# Minibinder against peptidase A31, hydrogen uptake protein

Target sequence: MKITVLGIGNILLKDEGVGVRVVEHLKKYNLPKEVELIDGGTATASLFPIFTETDHLIVIDAVKGKMSPGTIYQLGLNDLMPTKKASISLHDLGLLEALDMAKKIGKSPRSVVIFGIEPKEIDWGMELTPEINQKLPEIIRLVTEKIEEFLNS

Starting binder sequence: MSKKEELLEKILRQIAKKDNDDLGEIYEDYRRSGGSREEFVRLMRELKAEVKEEVKKNRGIMNAQQTYLIQHINWLIEEALA

This is the structural model for those sequences.
């Protein structure tokens, strides 16, 4: 069993980097051997091989769902099909392309869970806004709880 | 089934269609059946409050259906008040 925790986003754009920041903090934890932490940055073609070897994928990213900043979303891949009047947007479309490619060769993960965080500010800067930074402990707890859920399945 | 429950069911059907060109018809049909603008907006606000309370009970974590539902309700309120 392989559980991949993937943080994506651009750490040069304040809250857009939240996924990477969560993974940075998780590196300080003593996680089970089944868990691989990946700093995906701005997601590249290099992510495709990871998906073909992963049983359970947990993604952390900034997600725009028109809710208040700091709102936490738990989403599946099928939840990202917007209508004209409503949308939930991942910040990084390369992730979806890589996962679609893995699916086409029959090697997609068994499950994908996306923890999204509504950003306060996406602008030049190396630091999360205080509002989003204060949410990091809660996001980390959700990720560790999901890891345990997968290990006990 | 209450008026609020009927409106919710109609909204959920529009979400399921993924192309909600007919969303505005929900308000128009309500008015044609004798419902008032003020009553419609009140019912929409009640539905939104119920969704938010459900989210609060789940530690503030939103799923996609709750997110889309609030987005559609907000659109309908804006349309009714335009």
């Amino acid at each position: 069993m392989k559980i991949t925790v993937l943080g994506i986003g651009n750490i040069l754009l304040k809250d857009e980097g939240v996924g990477v920041r969560v993974v940075e903090h998780l590196k300080k934890y003593n996680l089970p051997k089944e868990v691989e932490l990946i700093d995906g940055g701005t997601a590249t073609a290099s992510l495709f091989p990871i998906f073909t070897e992963t049983d359970h994928l947990i993604v952390i990213d900034a997600v725009k769902g028109k809710m208040s900043p700091g709102t936490i979303y738990q989403l599946g891949l099928n939840d990202l099909m917007p209508t004209k009047k409503a949308s939930i947007s991942l910040h990084d479309l390369g992730l979806l392309e890589a996962l679609d490619m893995a699916k086409k060769i029959g090697k997609s993960p068994r499950s994908v869970v996306i923890f999204g965080i509504e950003p306060k500010e996406i602008d030049w800067g190396m630091e999360l806004t205080p509002e989003i930074n204060q949410k990091l402990p809660e996001i980390i707890r959700l990720v560790t709880e999901k890891i345990e859920e997968f290990l006990n399945s | 089934m209450s008026k609020k429950e009927e409106l919710l069911e109609k909204i959920l059907r529009q979400i399921a269609k993924k192309d909600n060109d007919d969303l505005g018809e929900i308000y128009e049909d309500y008015r044609r059946s004798g419902g008032s603008r003020e009553e419609f907006v009140r019912l929409m606000r009640e539905l939104k409050a119920e969704v938010k309370e459900e989210v609060k009970k789940n530690r503030g974590i939103m799923n996609a259906q709750q997110t889309y539902l609030i987005q559609h309700i907000n659109w309908l309120i804006e349309e009714a008040l335009a």

All structures and binding changes here are computed predictions, not measurements.

## 1. Position 63

With binder asparagine 63 changed to leucine, the interface is predicted to bind worse. In its loop, Asn63 only grazes target Gln74 and Leu75, and leucine grazes Gln74 alone. The change may cost a polar group without burying the hydrophobic replacement.

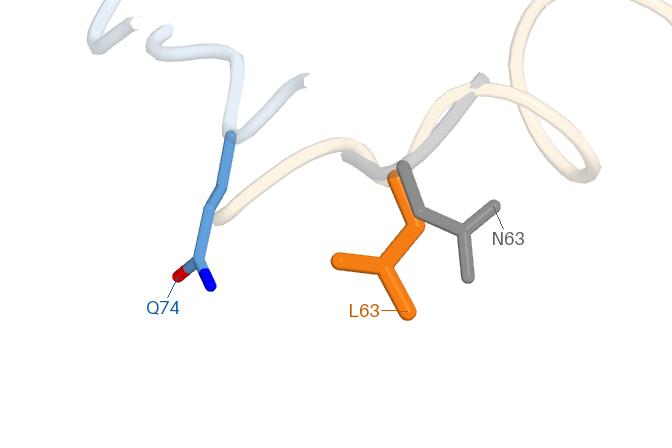
Asparagine 63 to leucine beside target Gln74, with the old side chain gray, the new one orange and the target blue. Here and below, any dashes link polar atoms that lie close in one sampled model; the description keeps to bonds found in a majority of the models.

## 2. Position 67

Changing threonine 67 to valine is thought to leave the binder about as able to bind. These similarly shaped residues both rest against target Gly65, Tyr73 and Ile88 from helix 4, so the hydroxyl seems dispensable. The parent sequence keeps threonine.

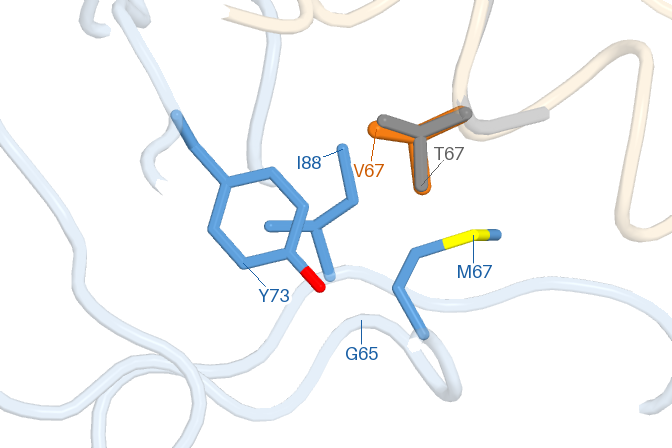
Threonine 67 to valine among target Gly65, Met67, Tyr73 and Ile88.

## 3. Positions 59, 61 and 71

With arginine 59 to tyrosine, isoleucine 61 to leucine and glutamine 71 to glutamate, the binder is expected to bind far less tightly. The mutant cannot be reliably placed on the target. In the parent sequence, Arg59 forms a salt bridge with target Glu145, and Gln71 hydrogen-bonds to the target backbone at Gly65 and Ser87. Tyrosine lacks the charge and glutamate the hydrogen-bond donor, so either could contribute.

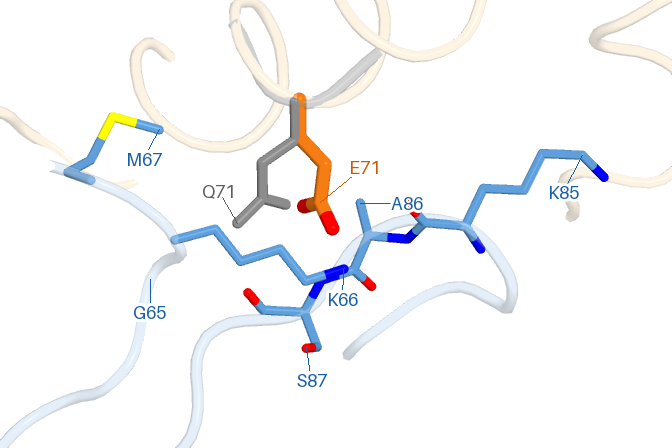
Glutamine 71 to glutamate, overlaid on the parent pose near target Gly65, Lys66 and Ser87.

## 4. Positions 59, 61 and 70

Changing arginine 59 to glutamine, isoleucine 61 to leucine and isoleucine 70 to glutamine is predicted to be very detrimental relative to the parent sequence. The salt bridge to target Glu145 disappears, as does binder Asn20's hydrogen bond to target Thr83. Leu61 reaches additional target residues, Ile72 and Phe115, while Gln70 sets a polar amide against the target's hydrophobic Met67. The added packing apparently cannot offset the losses.

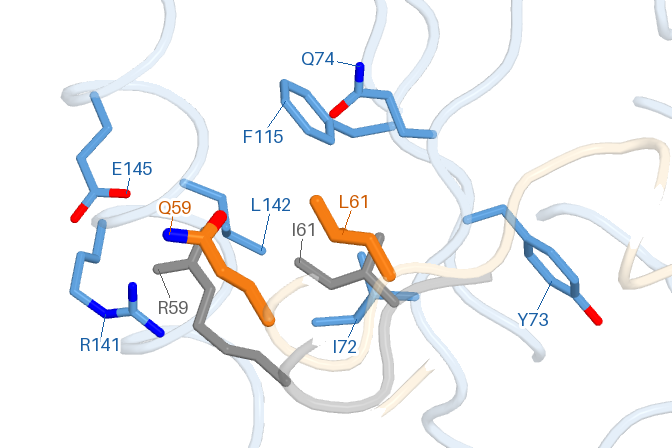
Isoleucine 61 to leucine and arginine 59 to glutamine near target Phe115, Leu142 and Glu145.

## 5. Positions 62, 68 and 75

For methionine 62 to proline, tyrosine 68 to lysine and tryptophan 75 to tyrosine, modelled binding is far worse, and no dependable complex emerges. Binder Met62 normally pairs its backbone with target strand residues Ile72 and Gln74. Proline has no amide hydrogen and may break that pairing, though altering the binder's aromatic contacts could matter as much.

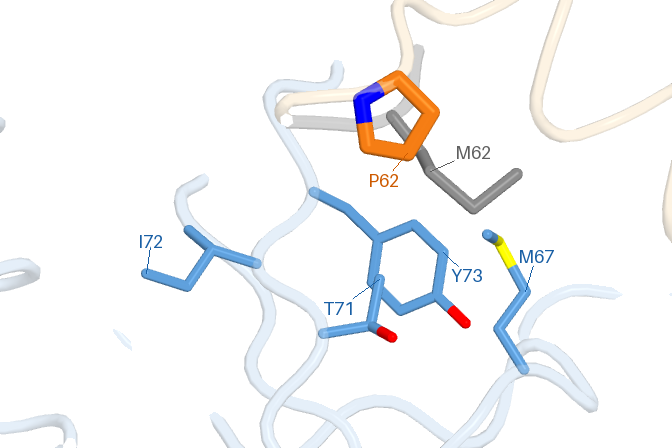
Methionine 62 to proline beside target Met67, Thr71, Ile72 and Tyr73.

## 6. Positions 19, 20 and 64

Changing aspartate 19 to serine, asparagine 20 to serine and alanine 64 to glycine is predicted to leave the binder better able to bind. This mutant becomes the parent sequence.

Loop residue Ser20 keeps asparagine's bonds to target Thr83 and Lys85 and adds one to the Lys85 backbone. Binder Lys18 gains a bond to the backbone of target Asn78. Gly64 barely meets target Asp79, which binder Tyr68 now leans on. These gains may outweigh losing Asp19's salt bridge to target Lys84, but no single change can be credited.

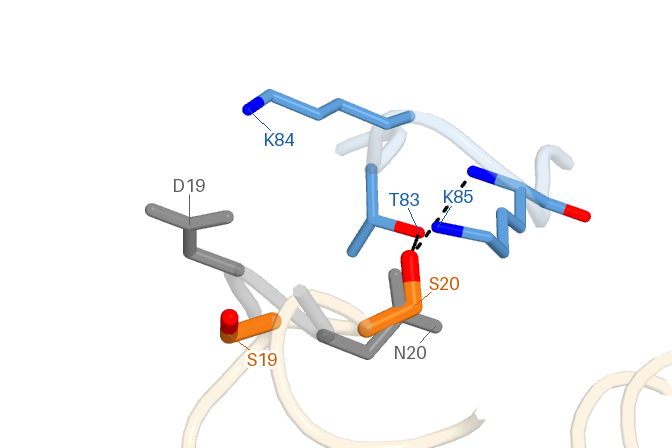
Asparagine 20 to serine and aspartate 19 to serine beside target Thr83, Lys84 and Lys85.

## 7. Positions 61, 64 and 71

With isoleucine 61 to glutamine, glycine 64 to arginine and glutamine 71 to methionine, much weaker binding is expected. The mutant's placement is uncertain, so explanations are tentative. Glutamine may suit target Leu142 poorly, arginine may crowd the space near target Asp79, and methionine cannot reproduce binder Gln71's hydrogen bonds.

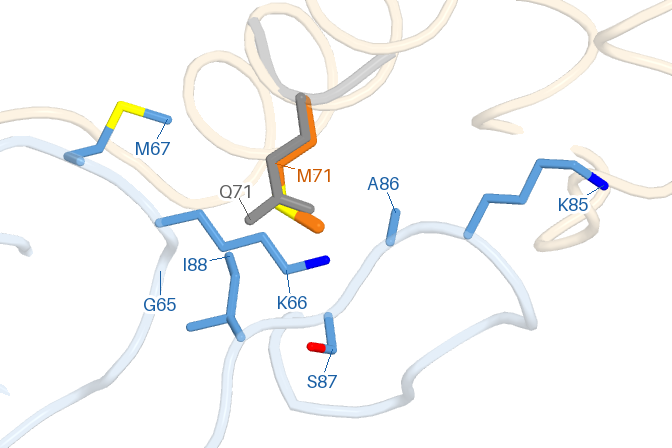
Glutamine 71 to methionine, overlaid on the parent pose near target Gly65, Ala86 and Ser87.

## 8. Positions 20, 67 and 68

Changing serine 20 to leucine, threonine 67 to valine and tyrosine 68 to glutamate is predicted to harm binding greatly. Leu20 makes no lasting contact. Glu68 only brushes target Ser87, whereas tyrosine lies across target Asp79, Ala86, Ser87 and Ile88. Valine alone is neutral in mutant 2, which points to the other two changes.

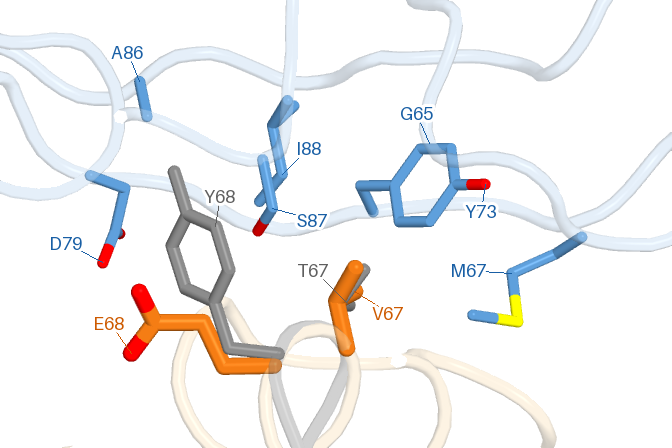
Tyrosine 68 to glutamate and threonine 67 to valine near target Tyr73, Asp79, Ser87 and Ile88.

## 9. Position 70

For isoleucine 70 to valine, computed binding is about the same. The shorter helix 4 side chain still touches target Met67, suggesting that a smaller hydrophobic group suffices. Binder Tyr68 gains a hydrogen bond to the backbone of target Met81 without evident benefit. The parent sequence keeps isoleucine.

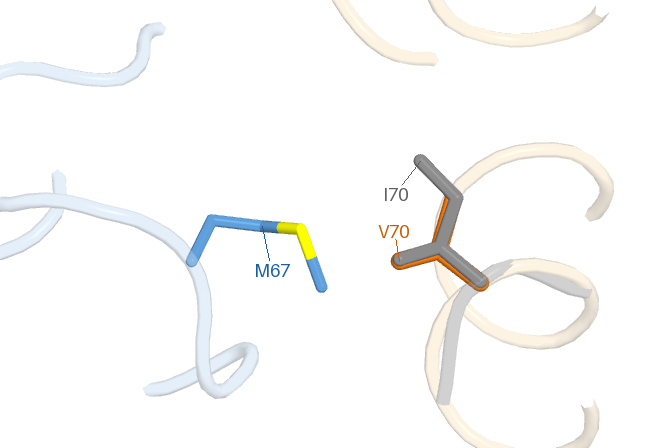
Isoleucine 70 to valine beside target Met67.

## 10. Positions 61, 62 and 64

Changing isoleucine 61 to arginine, methionine 62 to glutamate and glycine 64 to lysine is expected to leave the binder far less able to bind. No convincing bound arrangement is found. Ile61 normally meets target Leu142, and Met62 nestles against target Met67, Thr71 and Tyr73. Burying charges on this largely nonpolar surface is probably costly.

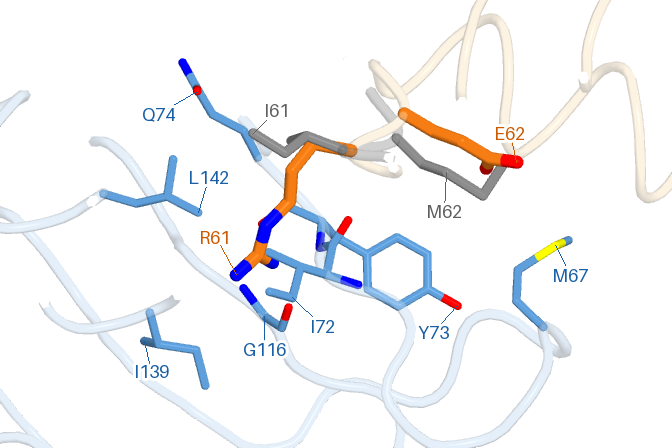
Methionine 62 to glutamate and isoleucine 61 to arginine, overlaid on the parent pose near target Met67, Tyr73 and Leu142.

## 11. Positions 18, 63 and 68

With lysine 18 to methionine, asparagine 63 to histidine and tyrosine 68 to phenylalanine, the binder is expected to bind far less tightly. Met18 and Phe68 preserve the packing but lose hydrogen bonds to the target backbone at Asn78 and Asp79, respectively. Those polar tips may therefore matter, although His63, now against target Gln74, could share the blame.

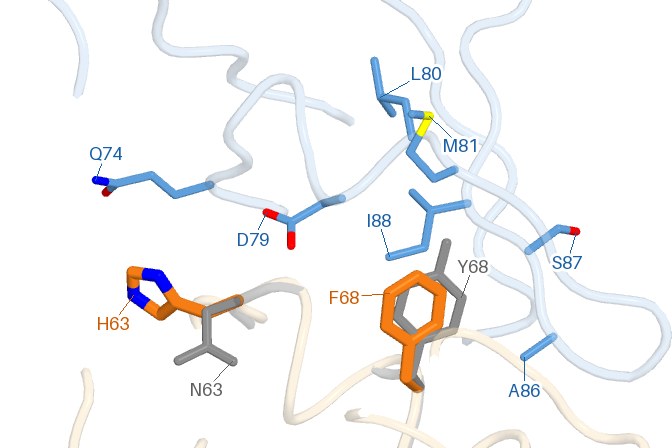
Tyrosine 68 to phenylalanine and asparagine 63 to histidine near target Gln74, Asp79 and Ile88.

## 12. Position 61

Changing isoleucine 61 to methionine is predicted to be detrimental to binding. The longer loop side chain keeps target Gln74 and Leu142 and also reaches Ile72, Tyr73 and Phe115, so the contacts do not explain the result. Isoleucine's branched, less flexible shape may steady the loop better.

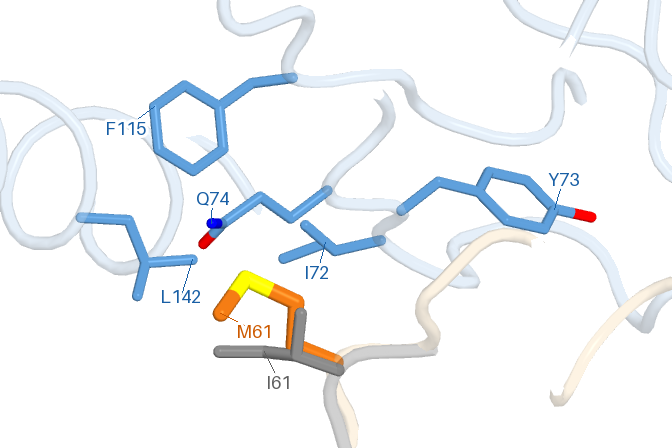
Isoleucine 61 to methionine among target Ile72, Tyr73, Gln74, Phe115 and Leu142.

## 13. Position 72

For histidine 72 to tyrosine, the modelled interface binds better. His72, on helix 4, only skims target Ala86, while tyrosine settles against it and hydrogen-bonds to target Thr83. Binder Ser20 and Tyr68 also gain bonds to the target backbone at Lys84 and Met81, respectively. Tyrosine's longer reach plausibly helps secure this target loop, and it joins the parent sequence.

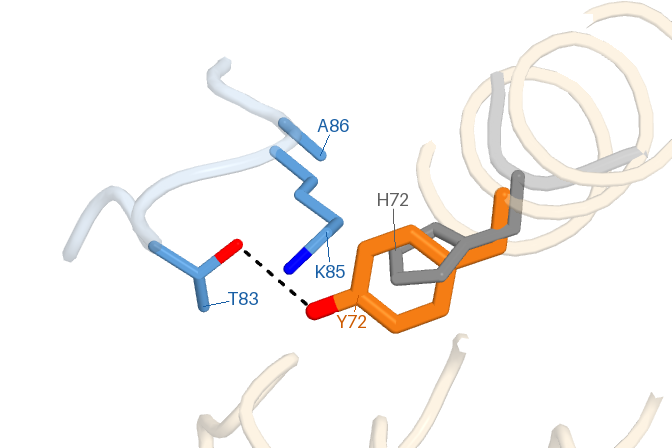
Histidine 72 to tyrosine beside target Thr83, Lys85 and Ala86.

## 14. Position 11

Changing isoleucine 11 to leucine is predicted to leave the binder about as able to bind. Neither residue makes sustained target contact from helix 1, and the change is not kept.

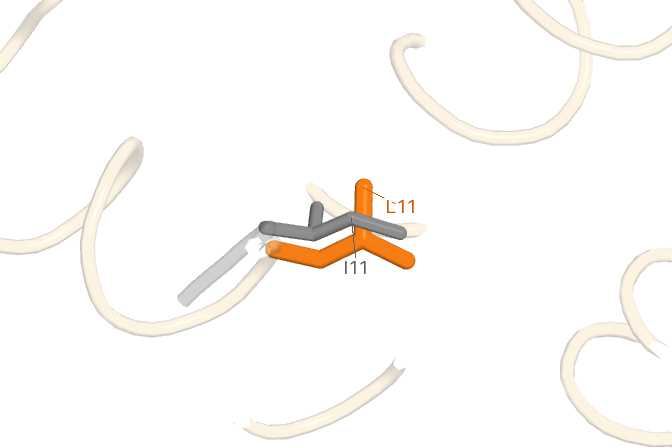
Isoleucine 11 to leucine, with no target residue close enough to draw.

## 15. Positions 6, 14 and 67

With glutamate 6 to lysine, glutamine 14 to glutamate and threonine 67 to valine, the binder is expected to bind about as tightly. The helix 1 changes alter charge without engaging the target, and Val67 keeps threonine's neighbors. Binder Tyr68 loses a hydrogen bond to the backbone of target Ile88 at no apparent cost. The parent sequence stands.

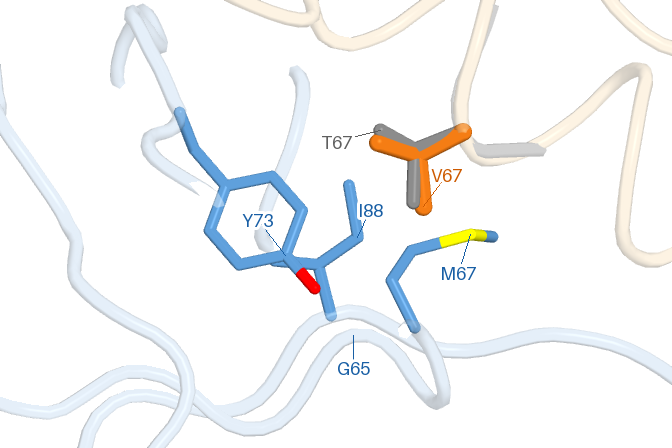
Threonine 67 to valine near target Gly65, Met67, Tyr73 and Ile88.

## 16. Positions 13, 65 and 67

Changing arginine 13 to glutamate, glutamine 65 to glutamate and threonine 67 to valine is predicted to benefit binding, and all three changes are kept. The contacts do not explain why. Glu13 has no persistent partner, Glu65 still only grazes target Asp79, and Val67 and binder Tyr68 behave as in mutant 15. Since valine appears neutral elsewhere, the added negative charge may help, perhaps by attracting the target's lysine-bearing loops from a distance.

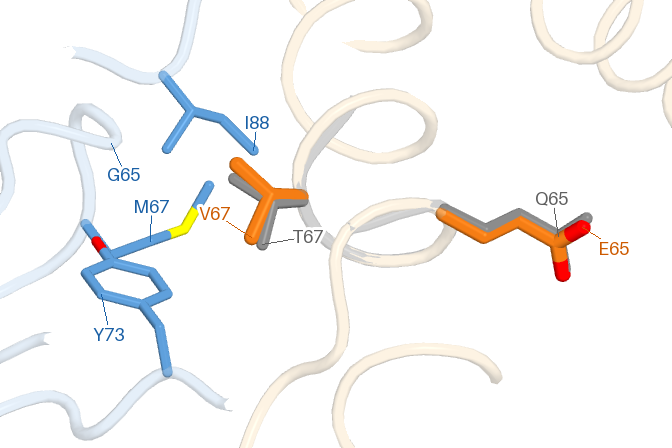
Threonine 67 to valine and glutamine 65 to glutamate, with target Gly65, Met67, Tyr73 and Ile88.

## What this target wants

The best design combines mutants 6, 13 and 16. It has a confidently modelled interface and is predicted to bind far better than the start.

Final sequence: MSKKEELLEKILEQIAKKSSDDLGEIYEDYRRSGGSREEFVRLMRELKAEVKEEVKKNRGIMNGEQVYLIQYINWLIEEALA

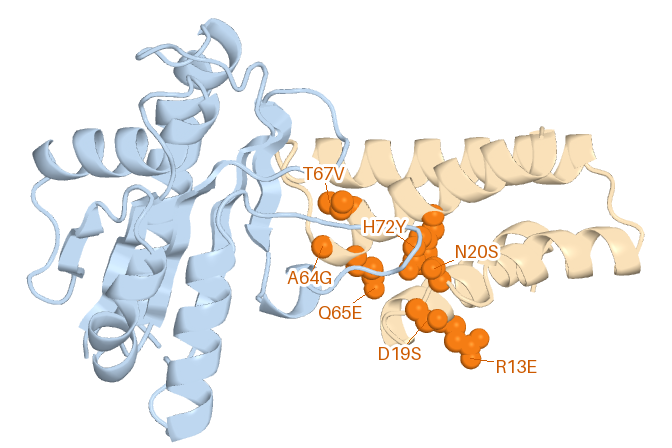
The final complex, with the target pale blue, the binder pale orange and side chains that differ from the start as orange spheres.

Along the target strand at Ile72 to Gln74, the predictions favor backbone pairing through binder Met62, hydrophobic side chains there and at Ile61, and Arg59 facing target Glu145. On binder helix 4, compact branched residues suffice at positions 67 and 70.

The target loop around Lys85 appears to reward packing combined with hydrogen bonding. The favored binder residues are tyrosines at 68 and 72, glutamine at 71 and a small polar residue at 20, with Trp75 covering target Lys85 and Lys18 bonding to target Asn78.

The predictions disfavor leucine at binder position 63 and methionine at 61, despite the latter's extra contacts. Combined changes also argue, less directly, against charges at 61, 62 and 64, proline at 62, and removing the hydrogen-bond donors at 18, 20, 68 and 71.